Engineer: Which surface of the target does this nanobody cover? The target is a bacterial BFN domain-containing protein.

Target sequence: MNVEVELSRIIIDEASDQQVIVLKEKNGARCLPIIIGIVEIMAIERKLKNMSTIRPLTHDLLKNVIKSLGANIEKVVVRDIKNHTYYATIYLNVDGRKIEVDSRPSDAIALAASSTIPLYVADHVFGGE

Starting nanobody: QVQLVESGGGMVQPGGSLRLSCAASGFPLRGYEMSWVRRAPGKGPEWVSTIIGPAGLTYYADSVKGRFTISRDNAKNTLYLQMNSLKPEDTALYYCARGAFSDDDFDDADYWGQGTQVTVSS

The two are predicted to dock like this:
């Protein structure tokens, strides 16, 4: 079962040089922290702050390519954790045809940031490995 | 019927140690954001430490880094705060909370314990 979530916060952990996003249940209190890279955090922040750039950056370009091929992003699901690595699926619709694309959660969330694209976490992922 | 019950407070001399416990019932700690928050006499609440999610990532206020350690025992469903090198300014009522990741997020906490008193004095 997939649980709808939202981005709750971004944490900069100076002791570990790691950046963390925290996903929180929309209708509950469970939280899922995910370690991501600085490039992905900056992409997420730009979208949340509605900041534009002169030239499209990587996640903007990826979104543009998806749209240019006639696809829409329907949802993002953090579906699994294996060996300390989180796995996500980007769900696309191309003229009624469903396409599932494997992704890192960081990239999938950056694509969905500041949009109406819903985010989900599979229920078992909250329990860990 | 979520419940949080703190224990382990007491009186200790400067430089001493205490270990606080927070017994949780009605939910498993592992999937949640759990925090310690303290309130010193005459002051507002101050965030101390948080442990988040199944991986158990931990974070600390600058005032306690290197001296305090948050942990949990998922089998006993109990949160801990190991407090070392205690100072008089650590004197406070210590609360366990679900949520409350920083001084700005106290309204996001949905459950609080009643607190356990820590007094550091010679």
């Amino acid at each position: 079962m997939n649980v709808e979530v939202e981005l709750s916060r971004i944490i900069i952990d100076e002791a570990s040089d790691q950046q963390v996003i925290v996903l929180k249940e929309k209708n509950g209190a469970r939280c899922l922290p995910i370690i991501i890279g600085i490039v992905e955090i900056m992409a997420i922040e730009r979208k949340l702050k509605n900041m534009s750039t002169i030239r499209p950056l990587t996640h903007d370009l990826l979104k543009n390519v998806i749209k240019s091929l006639g696809a829409n992003i329907e949802k993002v699901v953090v579906r699994d954790i294996k060996n300390h690595t989180y796995y996500a699926t980007i769900y696309l619709n191309v003229d009624g045809r469903k396409i599932e694309v494997d992704s890192r959660p960081s990239d999938a969330i950056a694509l969905a940031a500041s949009s109406t694209i819903p985010l989900y976490v599979a229920d078992h992922v909250f329990g860990g490995e | 019927q979520v419940q949080l019950v703190e224990s382990g407070g007491g009186m200790v001399q400067p430089g001493g140690s205490l270990r606080l416990s927070c017994a949780a019932s009605g939910f498993p700690l592992r999937g949640y954001e759990m925090s310690w928050v303290r309130r010193a006499p005459g002051k507002g609440p101050e965030w101390v430490s948080t442990i988040i999610g199944p991986a158990g990532l931990t974070y600390y206020a600058d005032s306690v880094k290197g001296r305090f350690t948050i942990s949990r025992d998922n089998a006993k469903n109990t949160l801990y705060l190991q407090m070392n090198s205690l100072k008089p300014e650590d004197t406070a009522l210590y609360y366990c909370a679900r949520g409350a990741f920083s001084d700005d997020d106290f309204d996001d906490a949905d459950y609080w314990g009643q607190g356990t008193q820590v007094t550091v004095s010679s």

Analyst: It lies across strands bearing the target's Arg9, Ile11, Val20 and Cys31 to Pro33, and reaches the helical stretch at Phe126 and Gly127. That surface is largely nonpolar, though Arg9 forms salt bridges with the binder's Glu33 and Asp105. Numbering is sequential along each chain and follows no antibody scheme. Every structure and outcome here is computed, and nothing is measured.

Engineer: What does F101L do in CDR3?

Analyst: It comes out far behind the starting design in the prediction. The binder's Phe101 rests against the target's Arg9 and Ile11, and with leucine the nanobody has no reliable placement. The flat ring may be an important support in this design.

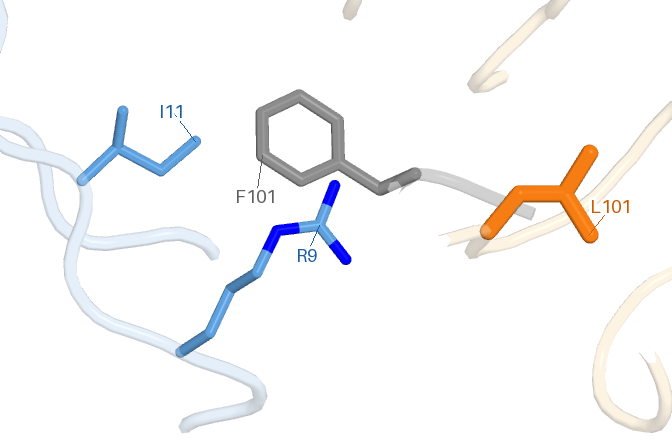
F101L beside target Arg9 and Ile11, with the old side chain gray, the new one orange and target residues blue. Dashes in these pictures mark polar contacts in a single prediction; the discussion ignores those that don't recur across predictions.

Engineer: And I52V/P54L in CDR2?

Analyst: That variant also falls far behind. Originally, binder Ile52 meets target Pro33, while binder Pro54 sits against target Leu32, Phe126 and Gly128. Shortening one and replacing the other's rigid ring leaves the docking uncertain, and neither mutation can be blamed alone.

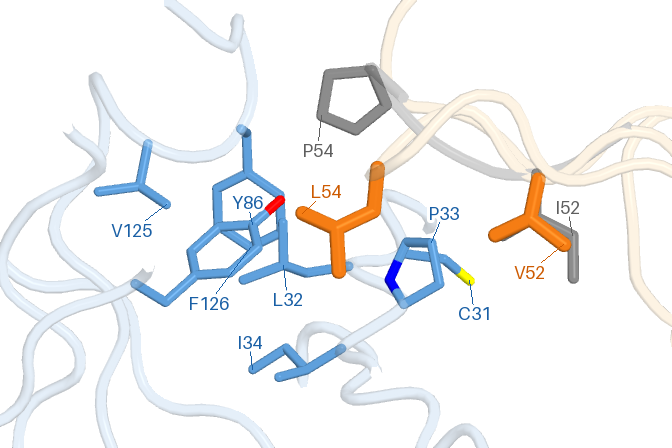
I52V/P54L laid onto the earlier design's pose, near target Leu32, Pro33 and Phe126.

Engineer: What about a larger ring, F101W?

Analyst: The prediction puts it behind the start. Tryptophan makes no lasting contact where phenylalanine meets target Arg9 and Ile11, and the salt bridge from binder Asp105 to Arg9 disappears. The bulkier ring seems to fit poorly in this setting.

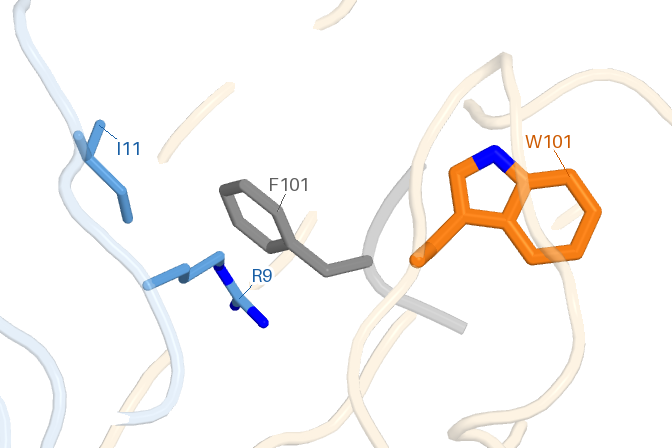
F101W with target Arg9 and Ile11.

Engineer: How does Y59R/R98F fare?

Analyst: It lands far behind. Binder Tyr59 lies against target Ile11 and Asp13, and binder Arg98 only grazes target Ala29. With both replaced, no convincing complex emerges. Losing an aromatic face beside Ile11 could matter, but the two effects cannot be separated.

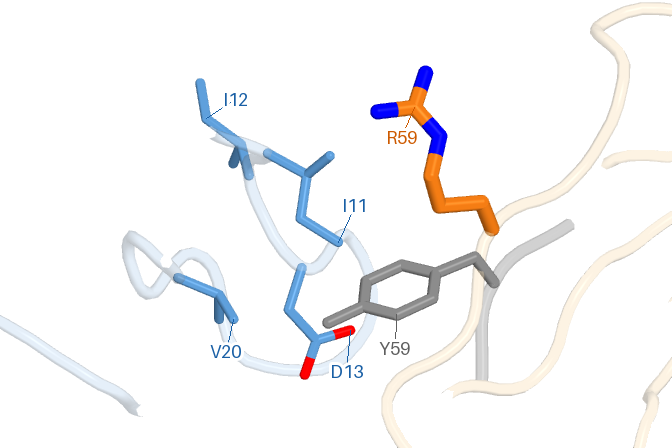
Y59R near target Ile11, Asp13 and Val20.

Engineer: And G53Y/Y59F?

Analyst: Far behind again, with no dependable pose. Binder Gly53 brushes target Cys31 and Pro33, so a tyrosine may lack room there. Binder Tyr59, next to target Ile11 and Asp13, simultaneously loses its hydroxyl, which could also contribute.

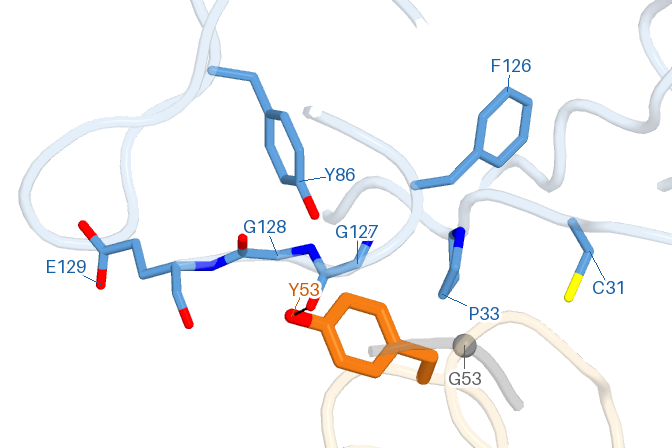
G53Y among target Cys31, Pro33, Tyr86 and Phe126.

Engineer: What happens with F101Y?

Analyst: It comes out about level, so the start remains the best design so far. Tyrosine does not hold phenylalanine's contacts with target Arg9 and Ile11, and binder Asp105 loses its salt bridge. Tryptophan has the same losses, so the contacts don't explain their different outcomes.

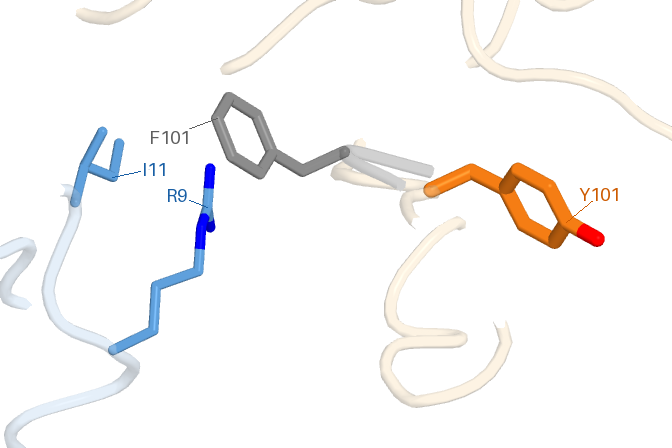
F101Y next to target Arg9 and Ile11.

Engineer: What about E33P in CDR1?

Analyst: This one comes out ahead in the prediction and is carried forward. Binder Glu33 gives up its salt bridge to target Arg9, while the new proline and binder Ile52 both settle against target Cys31. Snug nonpolar contact, perhaps helped by a stiffer backbone, appears to outweigh the charge pair.

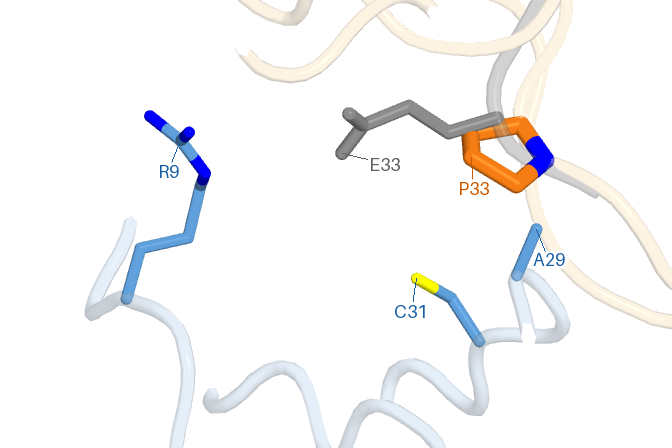
E33P with target Arg9, Ala29 and Cys31.

Engineer: On that design, what does R30L/P33F do?

Analyst: It drops far behind the best design so far. Leucine still touches target Gly127 but lacks binder Arg30's hydrogen bond to that backbone. Phenylalanine reaches target Arg9, Val22 and Cys31, yet binder Ile52 loses target Cys31 and binder Pro54 loses target Leu32. The ring may wedge its neighbours away, though the paired mutation leaves that uncertain.

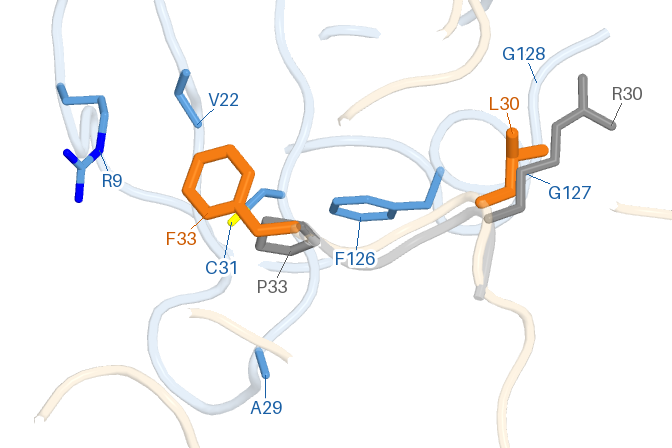
R30L/P33F near target Arg9, Val22, Cys31 and Gly127.

Engineer: And G31L?

Analyst: The prediction is essentially unchanged, and glycine stays. Binder Gly31 makes a backbone-to-backbone hydrogen bond with target Cys31. Leucine instead leans on target Arg30 and Phe126, while binder Pro54 loses target Leu32. The gains and losses plausibly cancel.

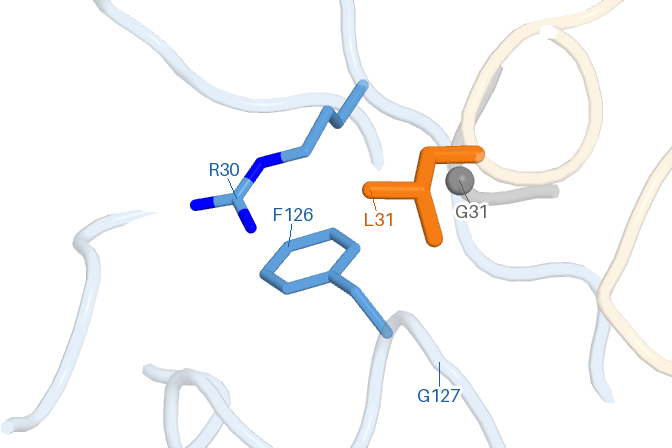
G31L beside target Arg30, Phe126 and Gly127.

Engineer: How about its isomer, G31I?

Analyst: That comes out far behind. The arrangement with glycine's hydrogen bond to target Cys31 gives way to an uncertain pose. Since leucine is tolerated, size alone is an unlikely cause. Isoleucine branches right beside the backbone, which may strain this loop.

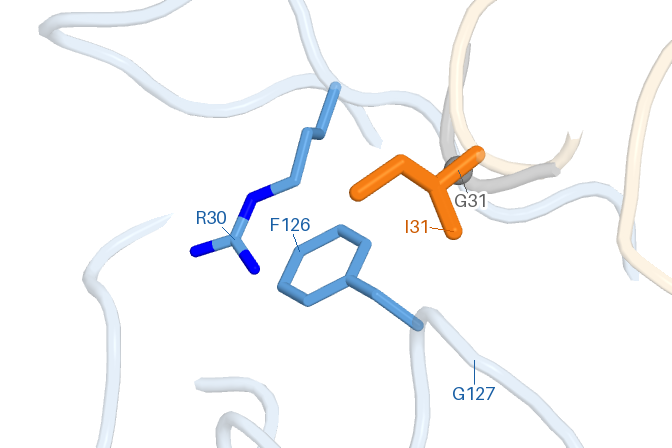
G31I beside target Arg30, Phe126 and Gly127.

Engineer: What does R30I give?

Analyst: It moves ahead and joins E33P in the best design so far. Binder Arg30 both touches target Gly127 and hydrogen-bonds to its backbone, whereas isoleucine keeps only the touch. A compact, less flexible side chain may suit this spot, but the contacts alone don't account for the gain.

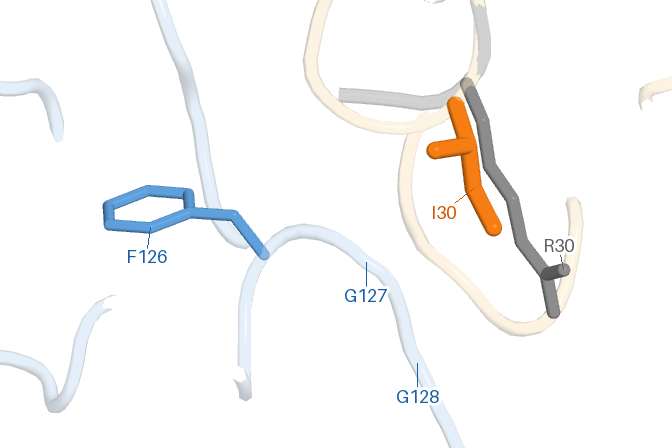
R30I near target Phe126, Gly127 and Gly128.

Engineer: And A55L in CDR2?

Analyst: The variant comes out ahead, and the leucine is kept. Binder Ala55 has no consistent partner, but leucine reaches target Ile81, His84 and Tyr86, and binder Pro54 picks up target Phe126. The longer side chain probably buries surface that alanine leaves exposed.

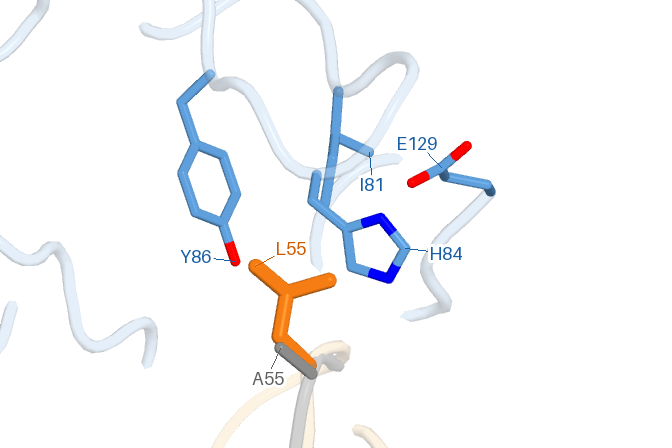
A55L with target Ile81, His84, Tyr86 and Glu129.

Engineer: How does F101L behave in this background?

Analyst: It finishes about level and is not adopted. Here either side chain contacts target Arg9. The same mutation is very costly in the starting design, so the accumulated changes may have reduced the reliance on this ring.

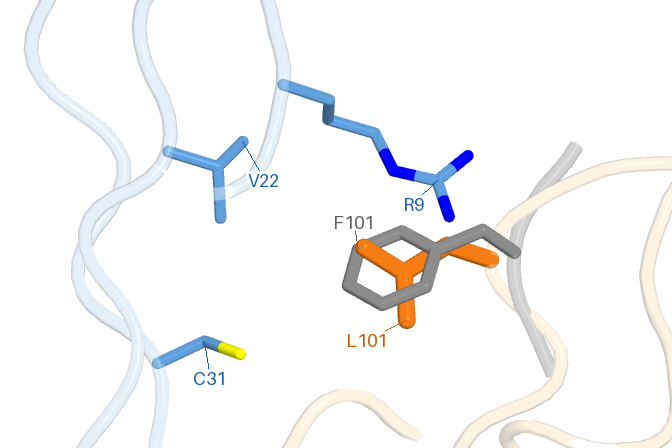
F101L near target Arg9, Val22 and Cys31.

Engineer: What about R98L?

Analyst: It falls behind the best design so far. Both arginine and leucine merely skim target Ala29, but binder Asp108 loses a salt bridge to target Arg9. Binder Arg98 may therefore act indirectly, by holding CDR3 in shape.

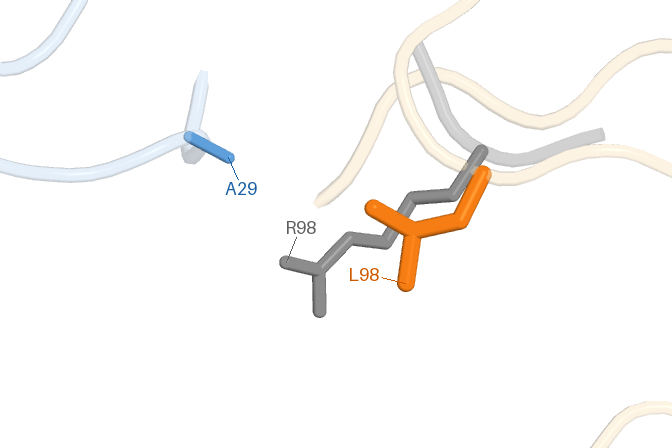
R98L next to target Ala29.

Engineer: And L29I/L55Y?

Analyst: The pair pulls ahead in the prediction, and both are carried forward. Binder position 29 has no stable target contact before or after. Tyr55 retains leucine's contacts with target Ile81, His84 and Tyr86, adds Glu129, and hydrogen-bonds to Glu129 and the His84 backbone. Binder Pro54 exchanges target Phe126 for Ile81. A ring with a polar tip seems well matched to this mixed patch, although L29I may share the credit.

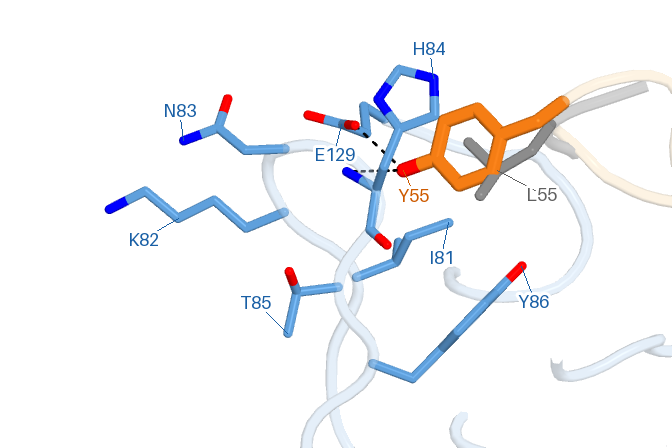
L55Y among target Ile81, His84, Tyr86 and Glu129.

Engineer: What does D105L do?

Analyst: It makes little difference, so aspartate stays. Binder Asp105 pairs with target Arg9, while leucine finds no regular partner. That salt bridge appears dispensable here.

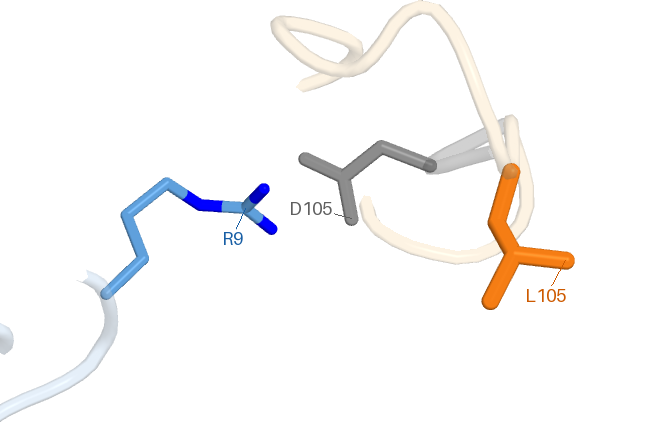
D105L beside target Arg9.

Engineer: And F101W on the current design?

Analyst: The two come out roughly even, and phenylalanine remains. Both rings lie against target Arg9 and Ile11. Tryptophan misses those contacts in the starting design, suggesting that its fit depends on the rest of the interface.

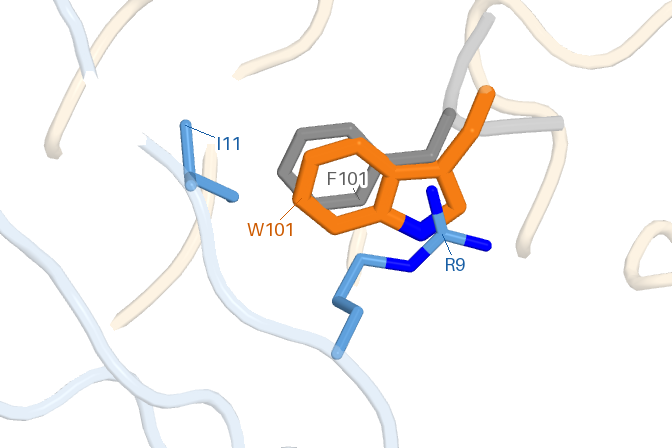
F101W with target Arg9 and Ile11.

Engineer: Which design is best overall?

Analyst: The one carrying L29I/R30I/E33P/A55Y. It comes out far ahead of the start, with a confidently predicted interface.

Its sequence: QVQLVESGGGMVQPGGSLRLSCAASGFPIIGYPMSWVRRAPGKGPEWVSTIIGPYGLTYYADSVKGRFTISRDNAKNTLYLQMNSLKPEDTALYYCARGAFSDDDFDDADYWGQGTQVTVSS

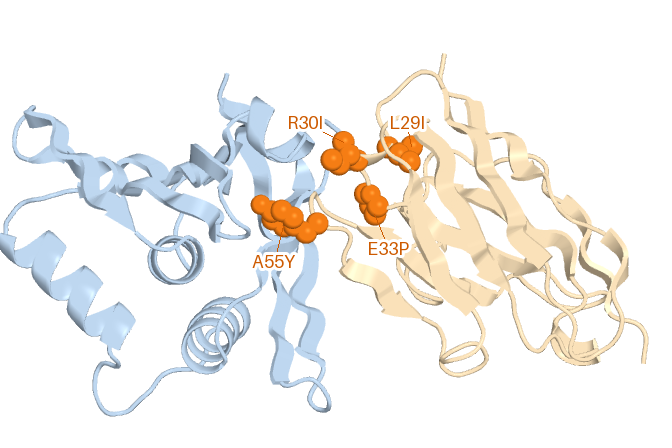
The whole final complex, with the target pale blue, the binder pale orange and side chains that differ from the start as orange spheres.

Engineer: So what does this target want from a binder?

Analyst: The predictions favor compact nonpolar residues in CDR1: Ile30 against target Gly127, and Pro33 against target Cys31. Binder Gly31 supplies a backbone hydrogen bond, and Tyr32 covers target Ala29 and Arg30.

In CDR2, they favor a side chain at 55 long enough to reach target Ile81, His84 and Tyr86, with tyrosine adding hydrogen bonds. Binder Ile52, Pro54, Leu57 and Tyr59 cover the nonpolar strands. In CDR3, Phe101 meets target Arg9 and Ile11 and no tested replacement beats it, while Arg98 is worth keeping despite its slight contact. The salt bridges from binder positions 33 and 105 each appear expendable.

The predictions argue against isoleucine at binder position 31. Less certainly, because those mutations come in pairs, they also argue against large rings at 33 or 53 and against disturbing Ile52, Pro54 or Tyr59.